# Mutating a nanobody against a bacterial PIN domain-containing protein

The target is a bacterial PIN domain-containing protein.

Target sequence: MSRVLLDTHLLLWWLKDDPRLPPSLVTELQTDQHDVLISQASLWEMAIKVNLGRLSVDLKVLEQRVPDEGFQWLPISNEHLLEVAQLEPIEGHRDPFDRLLVAQCRVEPLLLFTCDRALQAYGACVRLIT

Starting nanobody sequence: QVQLQESGGGLVQAGGSLRLSCTTSGRESRINVMSWFRQAPGEEREFVGAIGRSGGRTYYADSVKGRFTISRDNAKNTFYLQMNSLKTEDTAVYYCAAGFRASRPYNPGGMNYWGQGTQVTVSS

Modelled complex:
Amino acid sequence: MSRVLLDTHLLLWWLKDDPRLPPSLVTELQTDQHDVLISQASLWEMAIKVNLGRLSVDLKVLEQRVPDEGFQWLPISNEHLLEVAQLEPIEGHRDPFDRLLVAQCRVEPLLLFTCDRALQAYGACVRLIT
Amino acid sequence: QVQLQESGGGLVQAGGSLRLSCTTSGRESRINVMSWFRQAPGEEREFVGAIGRSGGRTYYADSVKGRFTISRDNAKNTFYLQMNSLKTEDTAVYYCAAGFRASRPYNPGGMNYWGQGTQVTVSS
């Protein structure tokens, strides 16, 4: 069993039972005994998108759904934030939320699950979900 | 490791009521949903209803909504299915199931633990 961090898109797809989730990942998360964490950085990203009208989600409901799924909230620590300053620059990748997720995975450590191929450049702490 | 045991099944006349109990033994901190399923002979298991860990969120299949109520007693580690206004089509083996993820309570493939089943027979 490993400690894993889902990115924001995977969390949203999981909660909606979105068909974009690979069936093997759905089975893995349902039956494998991963310690699954969700970052406060993802909550912050979602809050911005809701405020801008780009995401339609009841965030108070979502806050409770995370523990109901057996997932744990991961707070943002100073150590996480300081690690962002140490991340290698990656050409064409500027998303501050994704960079913070990677930093958290290096510090804890955690394995980041993501569909974003650009994040593979950050190395072994990233698992691309295809 | 967790074991689930159903009880309370039996024979009842249409229009009657039964209460099924599901008692858990052992401990598993990862259980976040308890579901009831039923299976008539020659059919697939059918979702009946579910209750989440916090006890406030319940889910019901349309065929039982308004007639069945799910509740829990955390002190007794017991979940209940109260079945009212029973119909002959409610005849089935009823299964208690427990899952790690509350978002898919209707999917039997997502349940991590199963009881042995209890027969409910509704006569006309």
């Amino acid at each position: 069993m490993s400690r894993v961090l889902l990115d924001t898109h995977l969390l949203l797809w999981w909660l909606k039972d979105d068909p974009r989730l690979p069936p093997s990942l759905v089975t893995e998360l349902q039956t494998d005994q991963h310690d699954v964490l969700i970052s406060q950085a993802s909550l912050w990203e979602m809050a911005i998108k809701v405020n801008l009208g780009r995401l339609s989600v009841d965030l108070k409901v979502l806050e409770q759904r995370v523990p109901d799924e057996g997932f744990q909230w991961l707070p943002i620590s100073n150590e996480h934030l300081l690690e962002v300053a140490q991340l290698e620059p990656i050409e064409g990748h500027r998303d501050p939320f994704d960079r913070l997720l990677v930093a958290q995975c290096r510090v804890e450590p955690l394995l980041l699950f993501t569909c974003d191929r650009a994040l593979q450049a950050y190395g072994a702490c990233v698992r691309l979900i295809t | 490791q967790v074991q689930l045991q159903e009880s309370g099944g039996g024979l009842v006349q249409a229009g009657g009521s039964l209460r099924l109990s599901c008692t858990t033994s052992g401990r598993e901190s990862r259980i976040n949903v308890m579901s009831w399923f039923r299976q008539a002979p020659g059919e697939e298991r059918e979702f009946v209803g579910a209750i989440g860990r916090s006890g406030g969120r319940t889910y019901y299949a349309d065929s039982v909504k308004g007639r069945f109520t799910i509740s829990r007693d955390n002190a007794k580690n017991t979940f209940y299915l109260q079945m009212n206004s029973l119909k002959t089509e409610d005849t089935a083996v009823y299964y208690c199931a427990a899952g790690f993820r509350a978002s898919r309570p209707y999917n039997p493939g997502g349940m991590n633990y199963w009881g042995q089943g209890t027969q409910v027979t509704v006569s006309s």

Every structure and binding outcome discussed here is a computational prediction, not a measurement.

## p.Ala102Lys

Problem: Is the p.Ala102Lys variant likely to gain or lose affinity relative to its parent, the starting nanobody?

Solution: It is predicted to lose affinity. Ala102, in the binder's CDR3 loop, rests against target Asp68. Lysine might seem a natural partner for that acid, yet no reliable binding pose emerges, perhaps because the long side chain does not fit. Alanine stays.

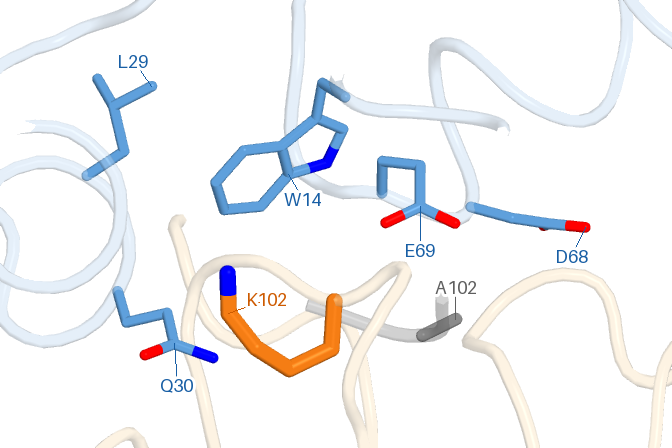
The p.Ala102Lys site, with the old side chain gray, the new one orange, and target Trp14, Leu29, Gln30, Asp68 and Glu69 blue. Each close-up shows one of several predicted models, with close polar atoms joined by dashes; some don't hold up in repeat predictions, and the text doesn't count them.

## p.Tyr106Asn

Problem: What happens to affinity when p.Tyr106Asn is introduced into CDR3?

Solution: Predicted affinity holds steady. Tyr106 hydrogen-bonds to target Asp17, whereas the shorter asparagine makes no lasting contact, so that bond appears dispensable. The parent is kept.

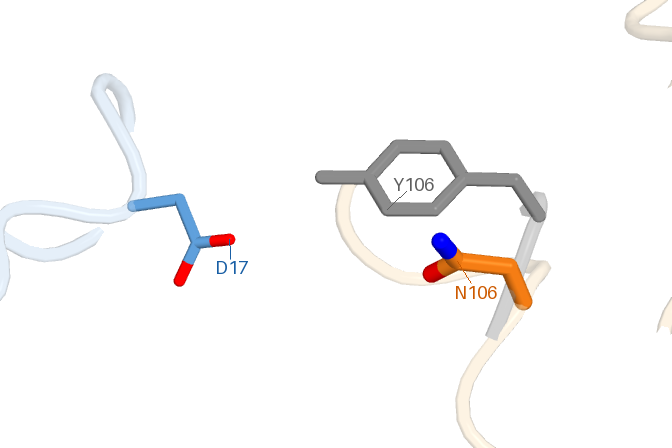
The p.Tyr106Asn site with target Asp17.

## p.Asn32Tyr

Problem: True or false: with p.Asn32Tyr, the nanobody is expected to bind less well than the parent.

Solution: True, predicted binding weakens. Asn32 in CDR1 lies against target Asp68, and with tyrosine the modelled complex becomes uncertain. The ring may be too bulky here, and the mutation is dropped.

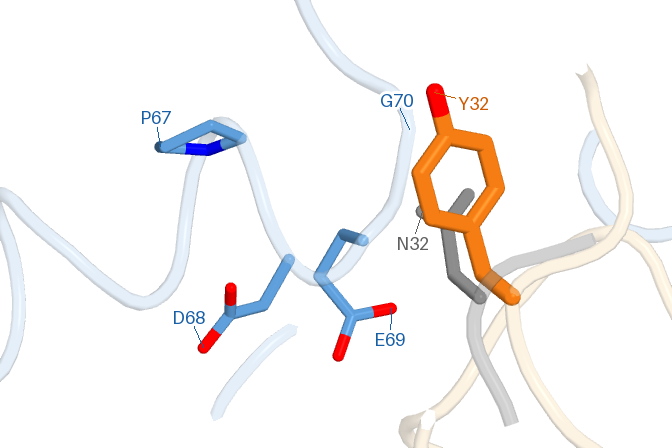
The p.Asn32Tyr site with target Pro67, Asp68, Glu69 and Gly70.

## p.Arg30Leu

Problem: Which bin does p.Arg30Leu belong in: stronger binder, weaker binder, or no change?

Solution: Weaker binder, by prediction. Arg30 in CDR1 has no stable target contact in the parent, yet the leucine variant cannot be placed reliably on the target. The contacts do not explain this loss. Arginine stays.

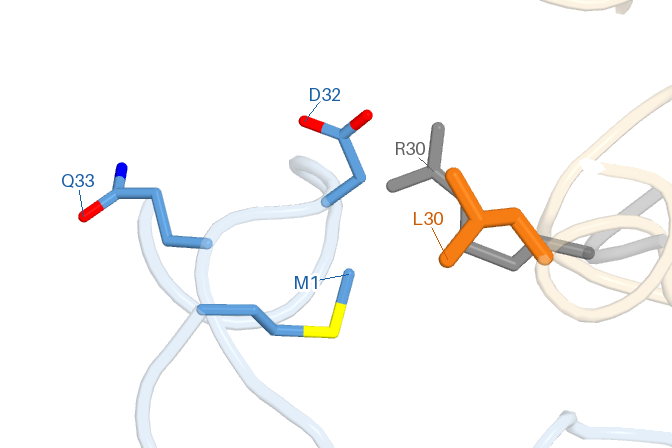
The p.Arg30Leu site with target Met1, Asp32 and Gln33.

## p.Pro105Tyr

Problem: Assess whether the p.Pro105Tyr variant is likely to gain or lose affinity.

Solution: A large gain is predicted. Neither proline nor tyrosine at this CDR3 position touches the target consistently, but nearby contacts shift. Binder Arg101 gains a hydrogen bond to the backbone of target Thr31 and stops leaning on target Gln30. Binder Ala102 forms a backbone-to-backbone hydrogen bond with target Asp68.

Proline restricts backbone geometry, so replacing it may let the loop settle more snugly, though the tyrosine itself could also contribute. This variant becomes the parent.

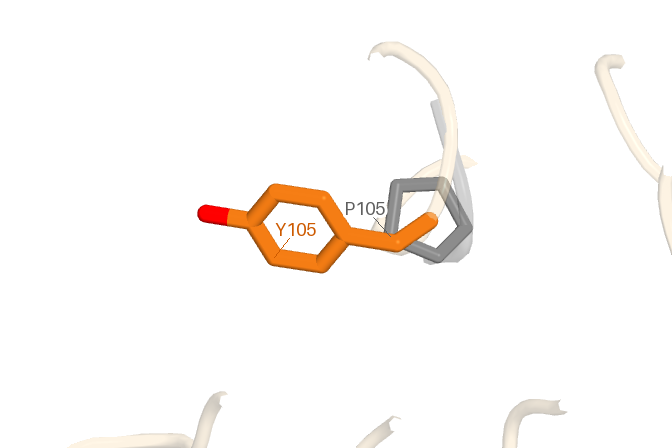
The p.Pro105Tyr site, with no target residue near enough to draw.

## p.Ser103Met

Problem: What happens to affinity when p.Ser103Met enters the new parent?

Solution: Predicted affinity falls sharply. Ser103 in CDR3 hydrogen-bonds through its hydroxyl to target Trp14 and Glu69. Methionine keeps a backbone bond to Glu69 but trades the hydroxyl's bonds for packing against target Arg65 and Glu69.

Binder Ala102 also loses its hold on target Asp68, and binder Arg101 its bond to target Thr31. New packing elsewhere, on target Arg65 and Gln30, does not compensate. A small polar residue probably seats the loop better, and serine stays.

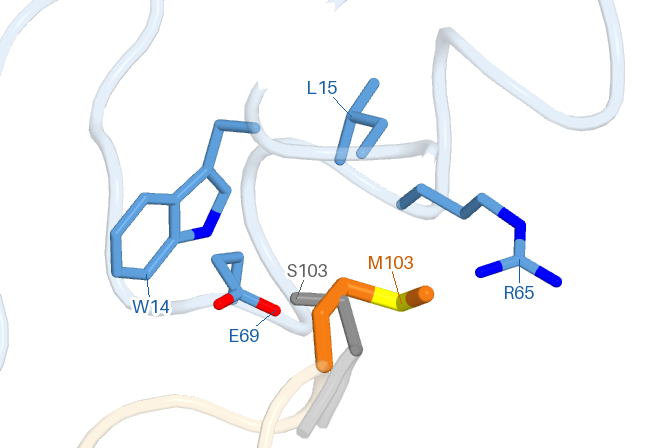
The p.Ser103Met site with target Trp14, Leu15, Arg65 and Glu69.

## p.Arg101Met

Problem: True or false: with p.Arg101Met, modelled binding falls short of the parent's.

Solution: True, it is predicted to bind far less well. Arg101 in CDR3 nestles against target Trp14, Glu69 and Phe71 while hydrogen-bonding to the target backbone at Leu29, Thr31 and Glu69. Methionine touches target Trp14, Gln30 and Glu69 but has no side-chain donor for those bonds, and binder Phe100 loses contact with target Asp32. Packing alone seems insufficient, so the parent stands.

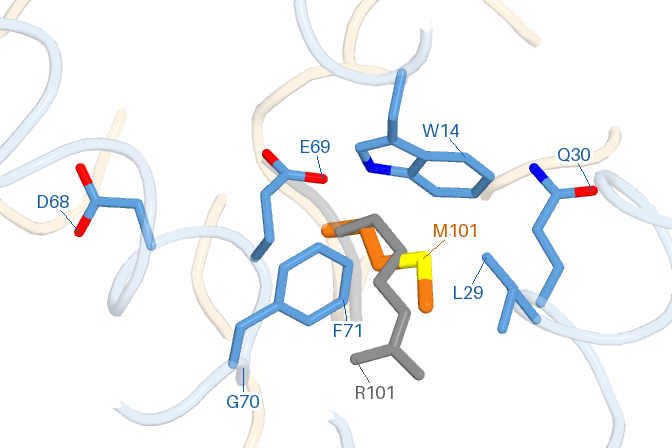
The p.Arg101Met site with target residues including Trp14, Leu29, Gln30, Glu69 and Phe71.

## p.Arg104Ser

Problem: Sort p.Arg104Ser into a bin: stronger binder, weaker binder, or no change.

Solution: A much weaker binder is predicted. Arg104 in CDR3 forms a salt bridge with target Asp17, hydrogen-bonds to the backbone of target Trp14, and lies against both residues. Serine instead bonds to target Gln30, and binder Ala102 loses a backbone bond to target Glu69. Serine probably lacks the reach and charge this site favors. Arginine is retained.

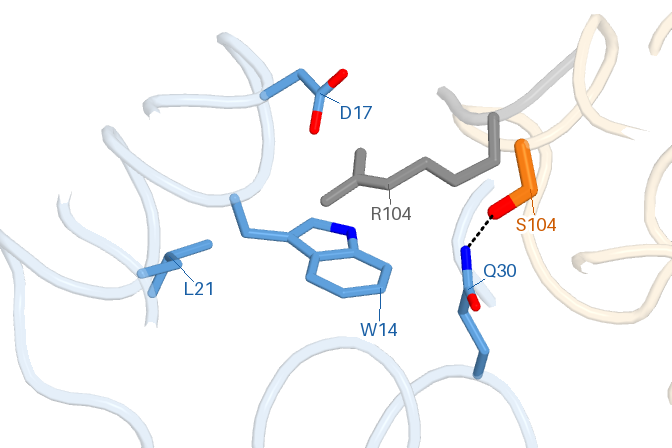
The p.Arg104Ser site with target Trp14, Asp17, Leu21 and Gln30.

## p.Arg101Leu

Problem: Is the p.Arg101Leu variant likely to gain or lose affinity?

Solution: It is expected to lose a great deal. No dependable pose is found once leucine replaces this CDR3 arginine. Like methionine, leucine offers a hydrophobic surface but cannot replace arginine's hydrogen bonds to the target backbone, which again suggests that they matter. The parent is unchanged.

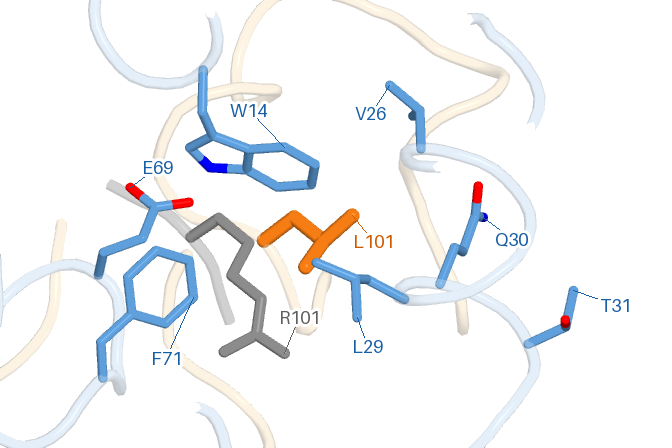
The p.Arg101Leu site with target residues including Trp14, Leu29, Thr31, Glu69 and Phe71.

## p.Tyr106Phe

Problem: What does p.Tyr106Phe do to affinity?

Solution: Computed affinity stays about level. Without its hydroxyl, this CDR3 ring rests against target Asp17 instead of hydrogen-bonding to it, and the backbone of binder Gly109 gains a bond to target Gln30. As with asparagine, the tyrosine's bond looks optional. The mutation is not carried forward.

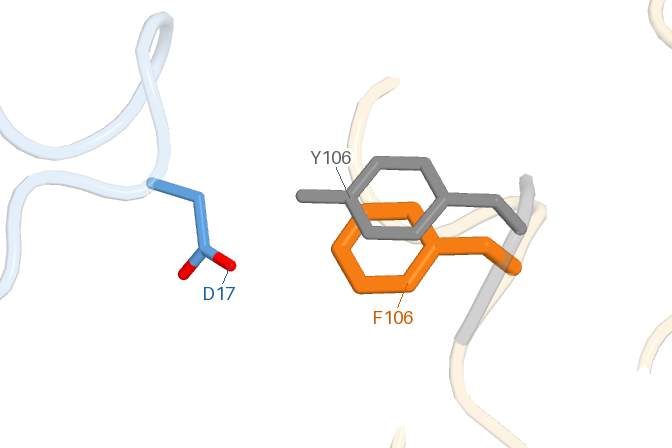
The p.Tyr106Phe site with target Asp17.

## p.Met34Leu

Problem: True or false: with p.Met34Leu, the nanobody is no longer expected to bind as well as the parent.

Solution: False; it is predicted to bind about as well. Neither side chain at this CDR1 position makes a persistent target contact, and their similar size and hydrophobicity probably make the swap easy to accommodate. The parent keeps methionine.

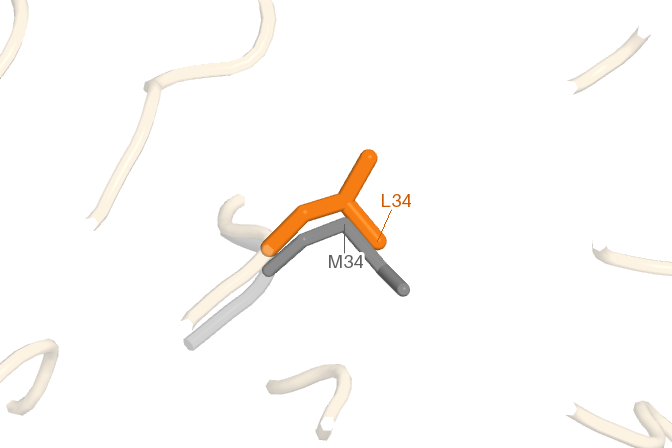
The p.Met34Leu site, with no target residue near enough to draw.

## p.Gly52Tyr

Problem: Where does p.Gly52Tyr belong: stronger binder, weaker binder, or no change?

Solution: Stronger binder, as modelled. Gly52 in CDR2 has no side chain and no regular contact with the target. Tyrosine reaches across to lie against target Asp68, plausibly extending the interface without disturbing existing contacts. This variant becomes the parent, carrying p.Gly52Tyr + p.Pro105Tyr.

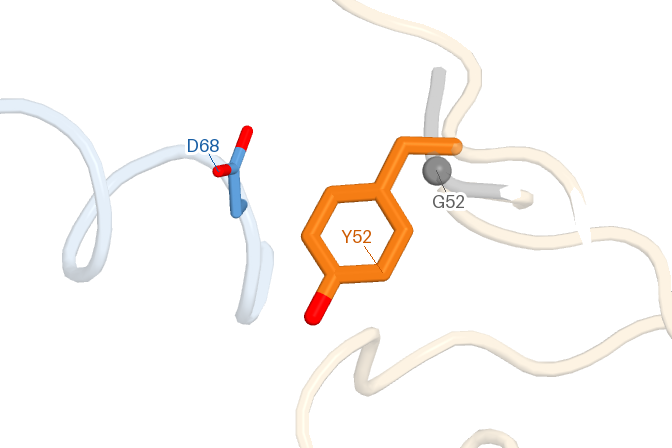
The p.Gly52Tyr site with target Asp68.

## p.Arg104Tyr

Problem: Assess whether the p.Arg104Tyr variant is likely to gain or lose affinity.

Solution: A large loss is predicted. Tyrosine at this CDR3 position contacts target Trp14, Asp17 and Val26 and hydrogen-bonds to Asp17. Binder Arg101 adds packing against target Gln30, and binder Ser103 a bond to target Arg65.

However, arginine's salt bridge to target Asp17 and its bond to the target Trp14 backbone disappear, just as with serine. These particular interactions seem to outweigh the added contacts. Arginine stays.

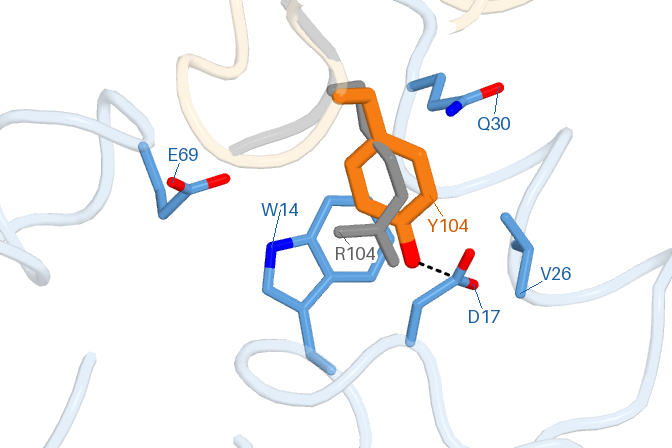
The p.Arg104Tyr site with target Trp14, Asp17, Val26, Gln30 and Glu69.

## p.Ala102Tyr

Problem: What happens to affinity when p.Ala102Tyr is introduced into CDR3?

Solution: Modelled affinity drops steeply. Ala102 sits against target Asp68, with their backbones hydrogen-bonded, whereas tyrosine yields no trustworthy pose. Together with the lysine variant, this suggests that the close approach leaves little room for a large side chain. The parent is kept.

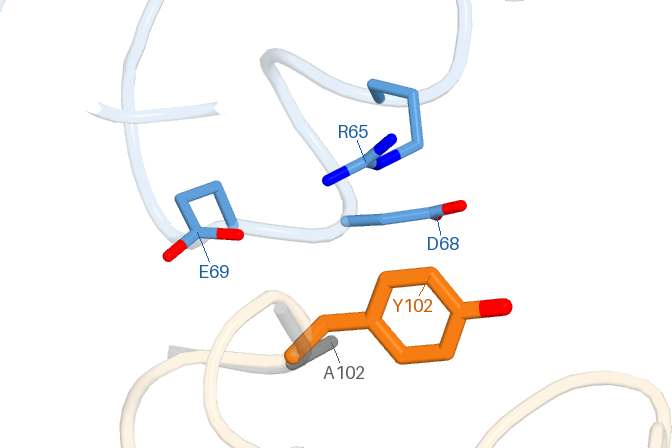
The p.Ala102Tyr site with target Arg65, Asp68 and Glu69.

## p.Asn32Asp

Problem: True or false: p.Asn32Asp leaves predicted binding below the parent's.

Solution: True, it is predicted to be far weaker. Neutral Asn32 in CDR1 touches target Asp68, and with aspartate the binding pose becomes unreliable. The shape hardly changes, so repulsion between the acids is a likely cause. Since uncharged tyrosine also fares worse, both size and charge may matter. Asparagine remains.

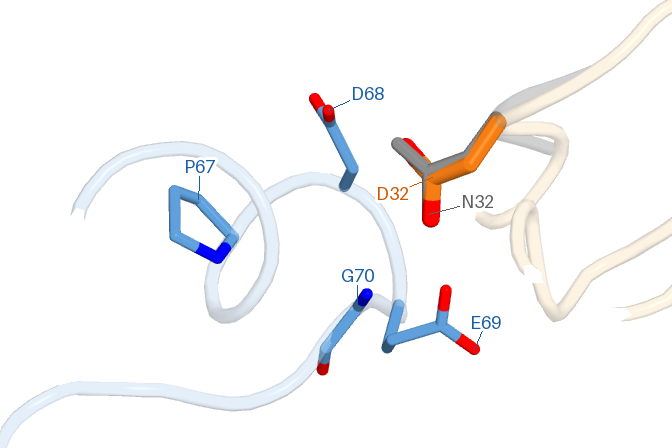
The p.Asn32Asp site with target Pro67, Asp68, Glu69 and Gly70.

## p.Glu28Thr

Problem: Sort p.Glu28Thr into a bin: stronger binder, weaker binder, or no change.

Solution: A stronger binder is predicted. Neither residue at this CDR1 position engages the target consistently, so the contacts offer no explanation. Removing a negative charge might help against an acidic target surface, but that is conjecture. This variant becomes the parent.

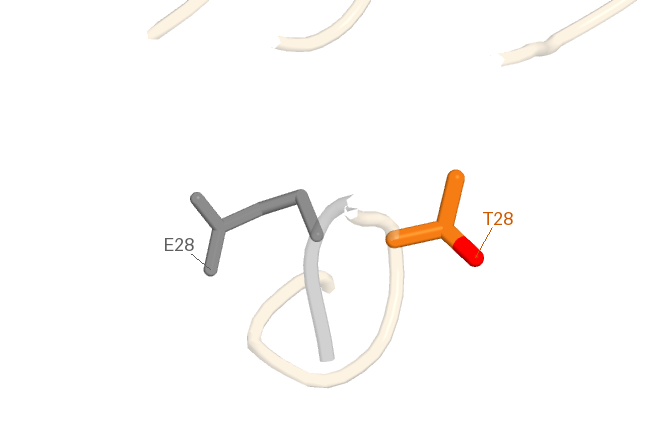
The p.Glu28Thr site, with no target residue near enough to draw.

## p.Arg101Asn

Problem: Is the p.Arg101Asn variant likely to gain or lose affinity?

Solution: It is predicted to lose heavily, and no convincing pose emerges. Unlike methionine and leucine, asparagine has a side chain that can donate hydrogen bonds. It is uncharged, though, and probably too short to reach from CDR3 to the target backbone while covering target Trp14 and Phe71 as arginine does. The parent stands.

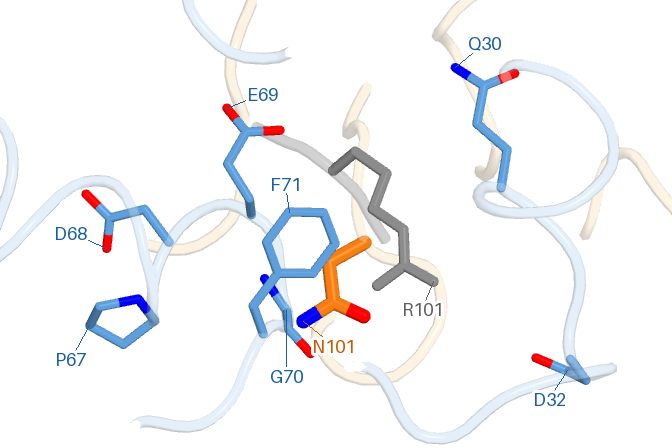
The p.Arg101Asn site with target residues including Gln30, Asp32, Asp68, Glu69 and Phe71.

## p.Glu28Thr + p.Gly52Tyr + p.Pro105Tyr

The best design overall combines these mutations. It is predicted to bind far better than the starting nanobody, and its interface is modelled with confidence.

Final sequence: QVQLQESGGGLVQAGGSLRLSCTTSGRTSRINVMSWFRQAPGEEREFVGAIYRSGGRTYYADSVKGRFTISRDNAKNTFYLQMNSLKTEDTAVYYCAAGFRASRYYNPGGMNYWGQGTQVTVSS

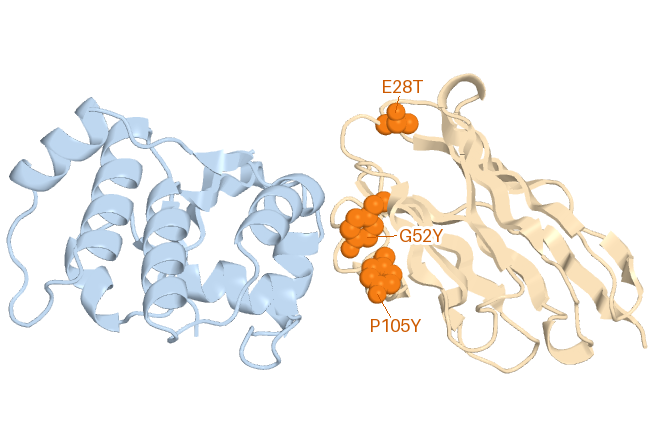
The whole final complex, with the target pale blue, the binder pale orange, and the side chains from p.Glu28Thr + p.Gly52Tyr + p.Pro105Tyr as orange spheres.

What, then, does this target want from a binder? The predictions favor an interface carried by CDR3 positions 101 to 104. Arg101 supplies a long side chain that packs against target Trp14, Glu69 and Phe71 and donates hydrogen bonds to the target backbone. Arg104 pairs its charge with target Asp17 and bonds to the backbone of target Trp14. Between them, small residues are favored: alanine at 102 against target Asp68, and polar serine at 103 bonding to target Glu69.

Around this core, the predictions favor compact, neutral Asn32 and aromatic Tyr52 on the binder, both against target Asp68. They prefer tyrosine to proline at binder position 105 and threonine to glutamate at 28, apparently for indirect reasons. Binder Arg30, which touches target Met1 and Asp32 in the final model, is preferred to leucine, while binder positions 34 and 106 tolerate the substitutions tried.

The changes to avoid in the binder, by these predictions, are bulk at 32, 102 or 103, negative charge at 32, and replacing Arg101 or Arg104, even with a residue that makes contacts of its own.